A nanobody against a bacterial cupin, one variant at a time

Target, a bacterial cupin: MMKNIFENLEYPKGETQEKIDDLFSGKSFRVERILSGGQVSSEWYNQEKEEWVCLLQGEAKLEYENGSILSLQKGDILFIPAHQKHKVIYTSEQCIWLCVFEK

Starting binder, a nanobody (VHH): DVQLVESGGGLVQAGGSLRLSCAASGFTFSSYSMYWGRQAPGKGREWVSDILNYTGATYYASSVKGRFTISRDNAKNTLYLQMNNLKPEDTALYYCVKRGSGLFAGAPDVWGQGTQVTVSS

The two are predicted to dock like this:
């Protein structure tokens, strides 16, 4: 069954910074569409599981523990290994993300 | 505060049925995928079934497919698991779980306290 990732775009408002739409749950992985805007992390994230991310619309910046900054733009793909500390320091309005998570 | 309260467990004979419920509060229930996990004595946690928030699709572990049915009632903030044709291997503590996740692993899953299901032979 075909779904269009660019339909039903209800970007977060008010206090919420992300809208998480689960698209698929398999044996080993799951897939989310995430809608965000203006999100930043207040703390360092140190995830247990691998994550693959594609920014389909918008812009973002991540900071790593060593102080390096990664800028993301439309079409950029990022793999985040388990236990790599990072935080989000900038997201543009109306970001669309495709995320694949290890289960 | 997110709270997940499971109920409906108990002792049942093999071949019998039980319906588990999970009352959810402290979050917008319809905005999150939910799942059931279980932990048999002496074993690790096992994913059982999930129901996705966006598509509404349901998925099942091979060991329960055709016997268990997950459902939700968003108006009542309640998750259900109908368990039919129960087997001794289904004996476990059953957990209601709110799918956390989010961009860059923003939020962890939240687990309830569990409800015990015991299937006698």
């Amino acid at each position: 069954m075909m779904k269009n990732i660019f339909e039903n775009l209800e970007y977060p408002k008010g206090e919420t910074q992300e809208k998480i739409d689960d698209l698929f749950s398999g044996k080993s992985f799951r897939v989310e569409r995430i809608l965000s805007g203006g999100q930043v992390s207040s703390e360092w994230y140190n995830q247990e599981k691998e994550e693959w991310v594609c920014l389909l619309q918008g812009e973002a910046k991540l900071e790593y523990e060593n102080g390096s900054i990664l800028s993301l733009q439309k079409g950029d793909i990022l793999f985040i290994p388990a236990h790599q500390k990072h935080k989000v320091i900038y997201t543009s309005e109306q970001c669309i993300w495709l995320c694949v998570f290890e289960k | 505060d997110v709270q997940l309260v499971e109920s409906g467990g108990g002792l049942v004979q093999a071949g019998g049925s039980l319906r588990l419920s999970c009352a959810a509060s402290g979050f917008t229930f319809s905005s999150y995928s939910m799942y059931w996990g279980r932990q048999a004595p002496g074993k690790g946690r096992e994913w059982v079934s999930d129901i996705l928030n966006y598509t509404g699709a349901t998925y099942y572990a091979s060991s329960v497919k055709g016997r268990f049915t997950i459902s939700r009632d968003n108006a009542k903030n309640t998750l259900y698991l109908q368990m039919n044709n129960l087997k001794p291997e289904d004996t476990a503590l059953y957990y209601c779980v709110k799918r956390g996740s989010g961009l860059f692993a923003g939020a962890p899953d939240v687990w309830g306290q569990g409800t015990q299901v015991t299937v006698s032979s």

Residues are numbered sequentially along each chain, not by an antibody scheme. All structures and binding outcomes here came from computation rather than experiment.

The site lay mostly on the target's strands and had two parts. In one, the binder's CDR2 ran along target residues 20 to 25, packing through Leu52, Tyr54, Thr55 and Tyr59, with polar contacts from Asp50, Asn53 and CDR1's Ser33. In the other, the binder's CDR3 set Leu103 and Phe104 against a largely hydrophobic group of target residues, including Ile34, Val53, Val88 and Trp97. Each variant was made from and compared with the reference, meaning the best design up to that point. Every change names a binder residue.

1. Leu103Ile is worth a look, because it left predicted binding about where it was. Both residues at this CDR3 position packed against target Ile34 and Trp97 and made a backbone hydrogen bond to target Glu18. The two isomers seemed to suit this hydrophobic surface similarly, and the reference kept leucine.

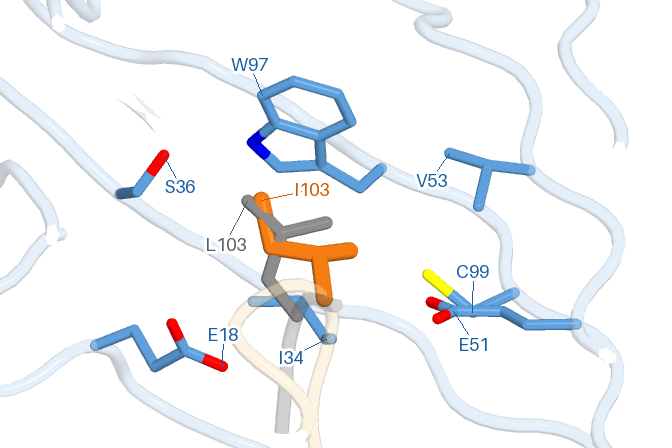
Leu103Ile is shown near target Glu18, Ile34 and Trp97, with the old side chain gray, the new one orange and target residues blue. These views use one predicted model apiece and draw its polar contacts as dashes; a bond that most other predictions lack is treated as absent in the text.

2. Following Tyr54Asn + Arg99Ala, the binder was predicted to bind much more weakly. In CDR2, Tyr54 had hydrogen-bonded to target Asn8 and rested on Asp21 and Leu23. In CDR3, Arg99 had packed against target Arg30, despite the nearby positive charges of that residue and target Lys103. The variant could not be placed reliably on the target. Lost packing may have outweighed any relief of repulsion, but the two effects could not be separated, and neither change was kept.

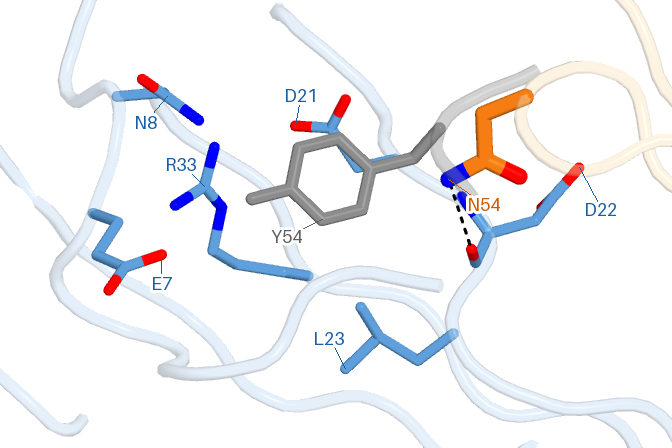
Tyr54Asn is shown with target Asn8, Asp21, Leu23 and Arg33.

3. The computed binding call for Leu52Asn was a large loss. Leucine had lain across target Asp22, Leu23 and Phe24, in the middle of the CDR2 contact, and no dependable pose emerged without it. Asparagine is similar in size but polar, so it probably could not replace that nonpolar packing. Leucine stayed.

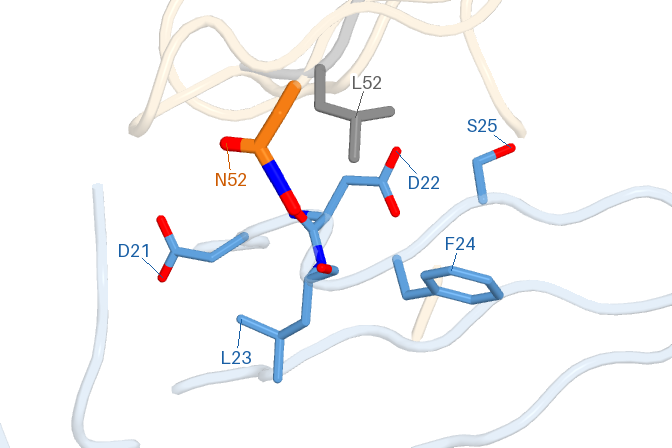
Leu52Asn is shown beside target Asp22, Leu23 and Phe24.

4. Phe104Ile deserves attention, because it improved predicted binding. In CDR3, phenylalanine had contacted target Val53, Leu62, Ile80, His86, Val88 and Trp97, with its backbone bonded to Glu51. Isoleucine sat differently, against target Glu18, Gln39, Val40 and Val88, with backbone hydrogen bonds to Glu18 and Ser41. The backbone of binder Ala105 also gained a bond to target Glu18. The smaller, branched side chain may have let the loop settle where its backbone paired better. This variant became the reference.

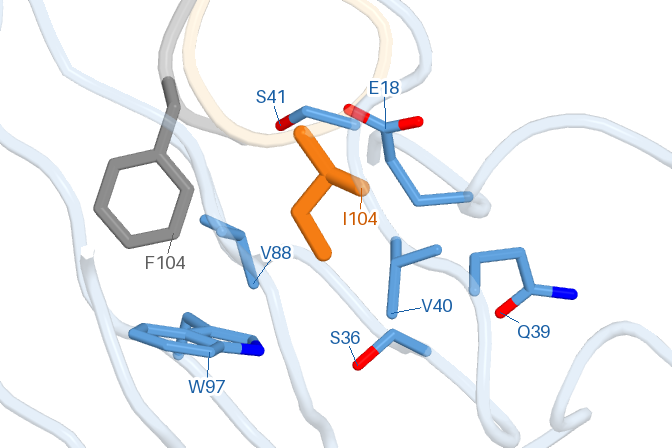
Phe104Ile is shown with the old binder laid onto the new pose, among target Glu18, Gln39, Val40, Ser41 and Val88.

5. Following Ala105Arg, the modelled binder held the target more weakly. Both residues touched target Gln17, but arginine lost the backbone hydrogen bond to target Glu18 and formed no salt bridge in return. In this setting, the long side chain apparently disturbed CDR3 without finding a partner. The change was set aside.

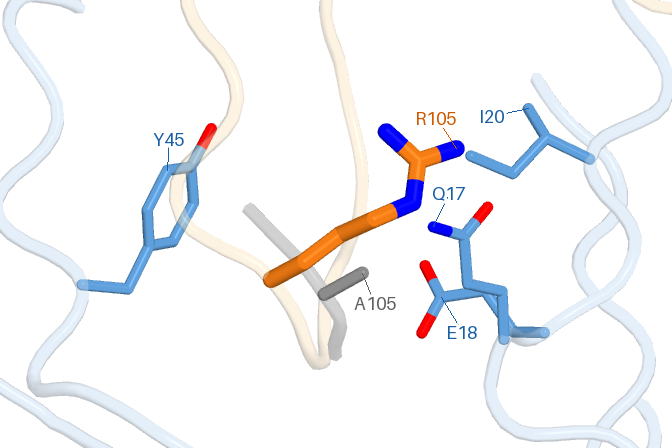
Ala105Arg is shown near target Gln17, Glu18 and Tyr45.

6. The predicted binding call for Pro108Glu was a gain. Neither residue at this CDR3 position made a lasting contact with the target, so the contacts did not explain the result. Removing proline's backbone constraint or adding a negative charge might have acted indirectly. Glu108 joined Ile104 in the reference.

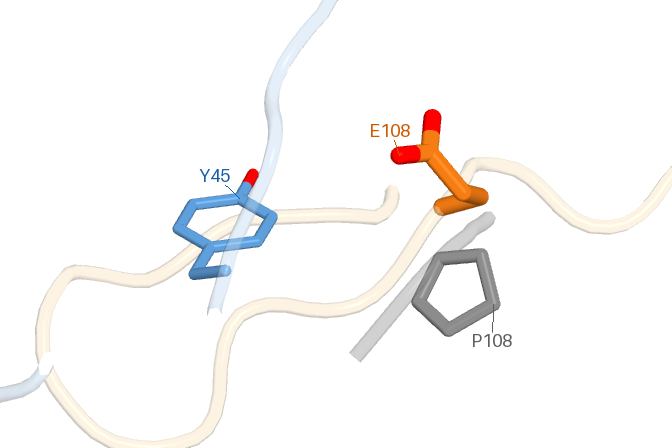
Pro108Glu is shown with target Tyr45.

7. Ile104Gln is worth examining, because it sharply impaired predicted binding. Glutamine touched target Glu18 and Tyr45, but gave up isoleucine's backbone hydrogen bonds and its packing with target Gln39, Val40 and Val88. Binder Leu103 also lost target Val53, and binder Leu52 traded target Leu23 for Ser25. A flexible, polar side chain was probably a poor match for a spot lined by valines. Isoleucine was retained.

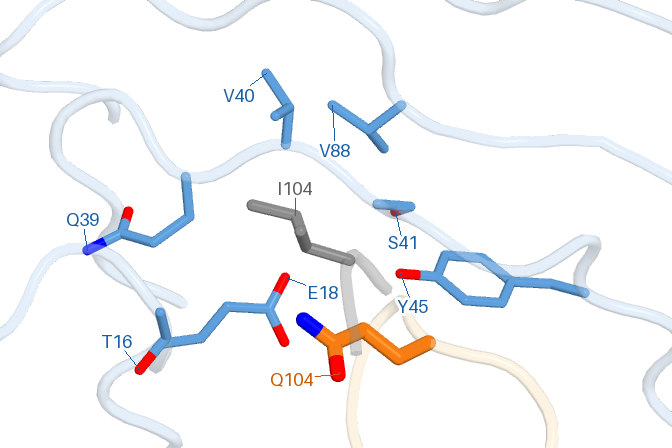
Ile104Gln is shown among target Glu18, Val40, Tyr45 and Val88.

8. After Leu52Trp + Tyr54Arg, binding was expected to be far weaker. The original CDR2 pair had covered target Asp21 through Phe24, and in this reference Tyr54 hydrogen-bonded to target Asn8 and Arg33. The variant had no trustworthy bound arrangement. Tryptophan's bulk or a new positive charge near target Arg33 could have been responsible, and both changes were dropped.

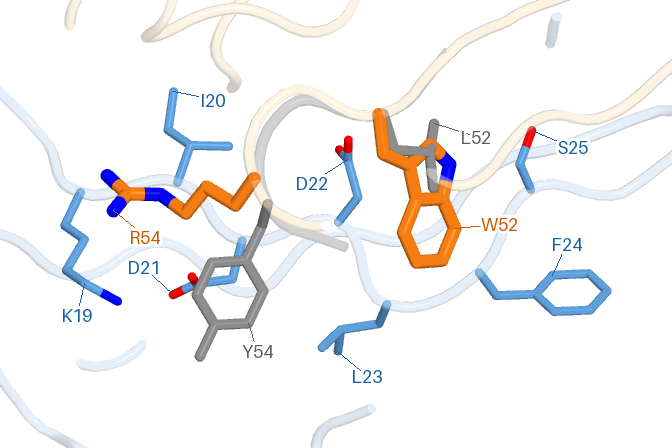
Leu52Trp + Tyr54Arg is shown with the old binder laid onto the new pose, along target Lys19 through Ser25.

9. For Ala105Arg + Gly106Lys, the computed call was a gain in binding. Arg105 kept alanine's backbone hydrogen bond to target Glu18, added a bond to the backbone of target Val40, and lay against Ser41 and Ser42. Gly106 had only grazed target Glu18 and Tyr45. Lys106 packed against that tyrosine and bonded to it through the binder backbone, while forming a salt bridge with target Glu51 and a hydrogen bond with His86. Since Ala105Arg alone had hurt an earlier reference, its effect seemed to depend on its neighbours. Gly106Lys was not tried alone, so the gain belonged to the pair, and both CDR3 changes entered the reference.

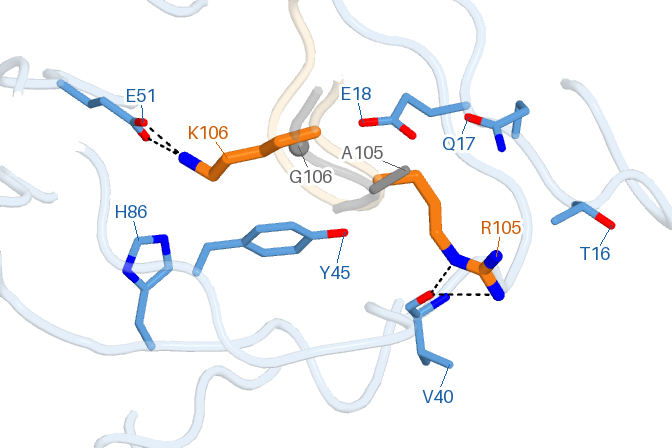
Ala105Arg + Gly106Lys is shown with target Glu18, Val40, Tyr45, Glu51 and His86.

10. Asp50Tyr merits a look, because it greatly weakened modelled binding. This CDR2 aspartate had made a hydrogen bond to target Ser25 and a salt bridge to target Lys103, whereas tyrosine merely leaned on Ser25. Binder Tyr59 lost target Phe24, and binder Lys106 lost its bond to target His86. A new salt bridge from binder Arg99 to target Glu32 did not make up the difference. The position appeared to suit a small acidic residue, and aspartate stayed.

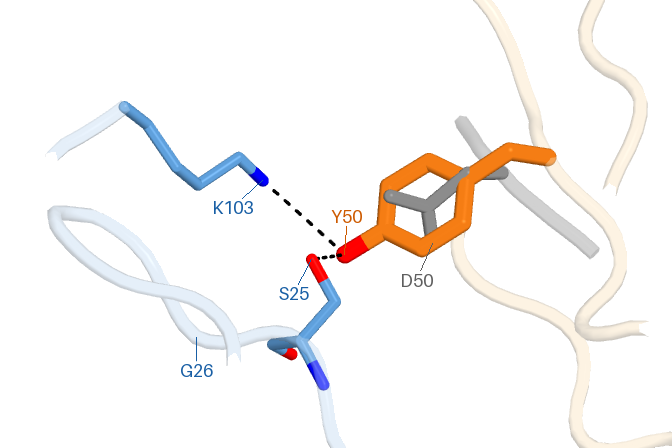
Asp50Tyr is shown beside target Ser25, Gly26 and Lys103.

11. Following Tyr54Arg, predicted binding was much weaker. In the current reference, this CDR2 tyrosine lay against target Lys3, Asp21, Leu23 and Arg33. Arginine formed a salt bridge with Asp21, but lost the rest of that packing and brought its charge close to target Arg33. Binder Thr55 also moved from target Leu23 to Met1. The ion pair seemed a poor substitute for the ring's broad contact, and tyrosine was kept.

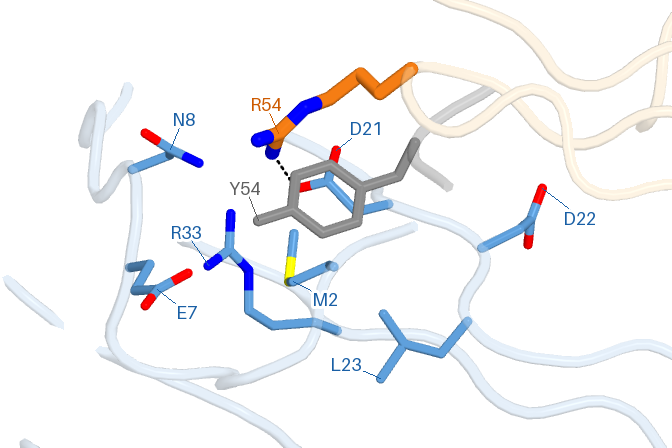
Tyr54Arg is shown near target Asp21, Leu23 and Arg33.

12. The modelled binding call for Ile104Val was a large loss. Valine kept the same packing partners and backbone hydrogen bonds, and binder Lys106 even gained a bond to target Gln47, so the contacts did not account for the result. Being one carbon smaller, valine may have filled the space less well. The reference kept isoleucine.

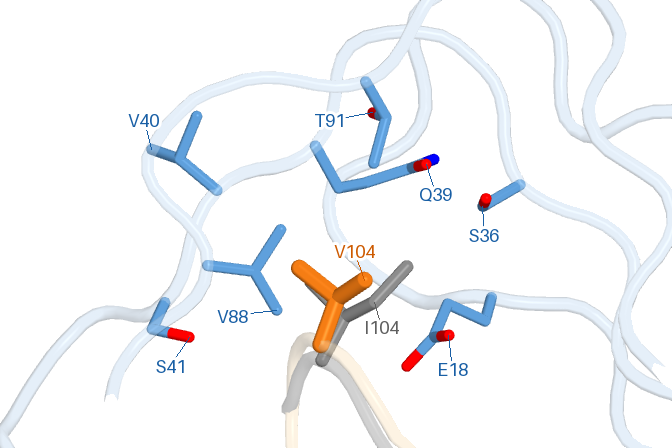
Ile104Val is shown among target Glu18, Gln39, Val40, Ser41 and Val88.

13. Leu52Phe + Asn53Thr is worth noting, because it severely impaired predicted binding. Next to Leu52's packing in CDR2, Asn53 had hydrogen-bonded to the backbone of target Ile20 and Asp22. The variant's placement was too uncertain to read new contacts. Threonine lacks asparagine's amide and phenylalanine needs more room than leucine, so either could have contributed. Neither was carried forward.

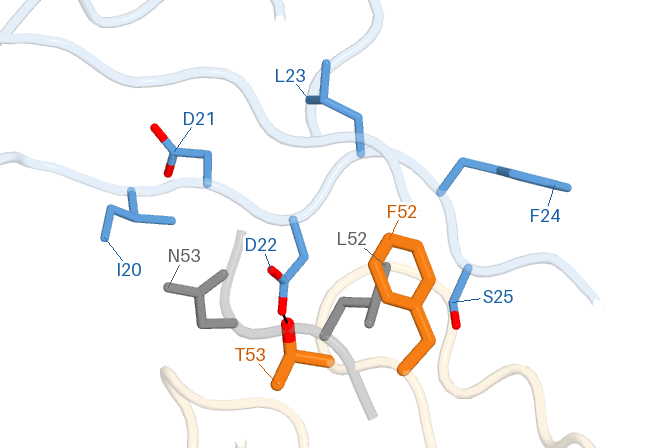
Leu52Phe + Asn53Thr is shown along target Ile20 through Ser25.

14. With Leu52Phe alone, the binder was predicted to bind far more weakly. Phenylalanine still met target Asp22, Leu23 and Phe24 and also reached Ser25, so no lost contact explained the drop. Together with the other changes at position 52, this suggested that leucine's shape mattered as well as its hydrophobicity. Leucine stayed, and the effect of Asn53Thr by itself remained unknown.

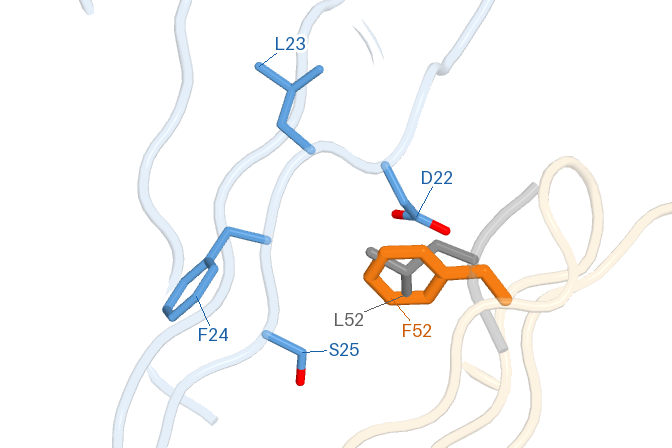
Leu52Phe is shown against target Asp22, Leu23, Phe24 and Ser25.

15. The computed call for Ser31Phe was a large loss of binding. This CDR1 serine had only brushed target Ile20, while phenylalanine reached target Glu10 and Lys19. Binder Ile104 gained a backbone bond to target Tyr45, but binder Leu52 and Tyr59 lost their packing with target Leu23 and Phe24, respectively. The added bulk may have shifted CDR2 on its strand. Serine was retained.

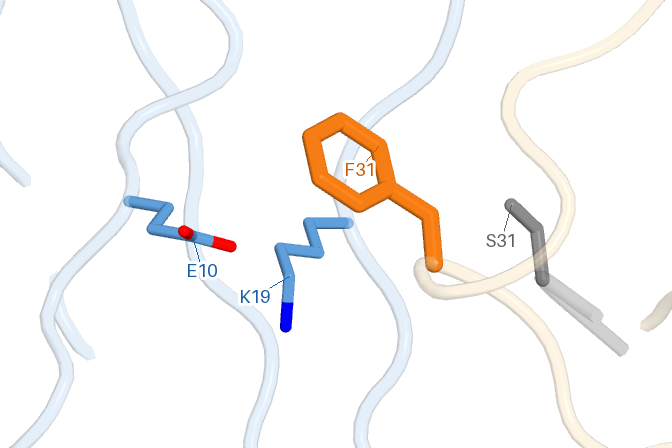
Ser31Phe is shown with target Glu10 and Lys19.

16. Lys106Ser deserves a look, because it greatly reduced expected binding. Serine scarcely reached target Tyr45 and lost the links to target Glu51 and His86. Binder Arg105 also lost its hydrogen bonds to target Glu18 and Val40, and new contacts from binder Gly100 and Leu103 did not compensate. The long, positive lysine probably anchored this stretch of CDR3, which would also fit Arg105's poor showing without it. Lysine stayed.

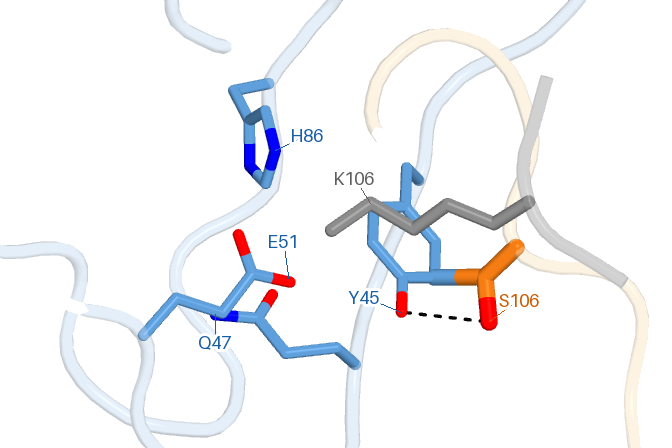
Lys106Ser is shown near target Tyr45, Gln47, Glu51 and His86.

17. Following Tyr54Glu, modelled binding was much weaker. Of tyrosine's packing partners, glutamate kept only target Asp21, which carries the same negative charge. Binder Asn53 lost its bonds to the target backbone and binder Leu52 lost target Leu23, although scattered contacts appeared elsewhere. With both a positive and a negative replacement faring badly, loss of the aromatic ring was the likeliest shared cause. The reference was unchanged.

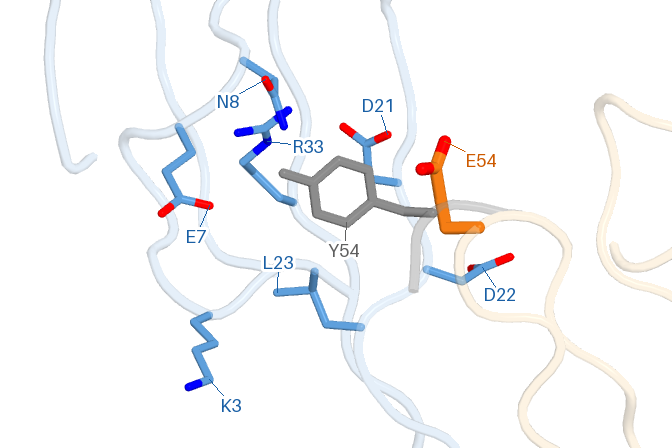
Tyr54Glu is shown with target Lys3, Asp21, Leu23 and Arg33.

The best design overall carried Phe104Ile + Ala105Arg + Gly106Lys + Pro108Glu, all in CDR3. It was predicted to bind far better than the starting nanobody, and its interface was modelled with confidence.

Final sequence: DVQLVESGGGLVQAGGSLRLSCAASGFTFSSYSMYWGRQAPGKGREWVSDILNYTGATYYASSVKGRFTISRDNAKNTLYLQMNNLKPEDTALYYCVKRGSGLIRKAEDVWGQGTQVTVSS

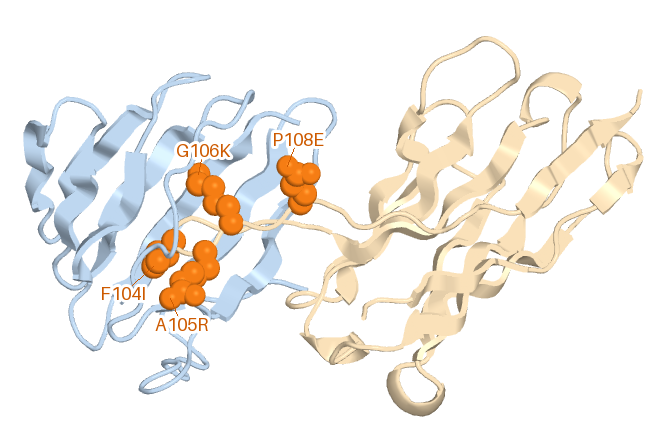
The whole final complex is shown with the target pale blue, the binder pale orange and the side chains that differ from the start as orange spheres.

Along target residues 20 to 25, the predictions favored the CDR2 the binder began with. That meant a small acid at position 50 for target Ser25 and Lys103, leucine at 52 across target Asp22 to Phe24, and an aromatic tyrosine at 54 over target Asp21, Leu23 and Arg33. Binder Asn53 supplied hydrogen bonds to the target backbone, though it was never changed alone.

In CDR3, the predictions favored an aliphatic residue at 103 near target Trp97, and specifically isoleucine at 104 against target Val40 and Val88. They also favored lysine at 106, reaching target Tyr45, Glu51 and His86, with arginine at 105 beside it. Glutamate was preferred to proline at 108, for no reason evident in the contacts.

The predictions argued against polar or aromatic replacements at binder position 52, either charge at 54, bulky rings at 31 or 50, glutamine or valine at 104, and Arg105 without Lys106. Overall, they favored well-fitted side chains and intact backbone hydrogen bonds, and an added salt bridge accompanied a gain only where the surrounding contacts survived.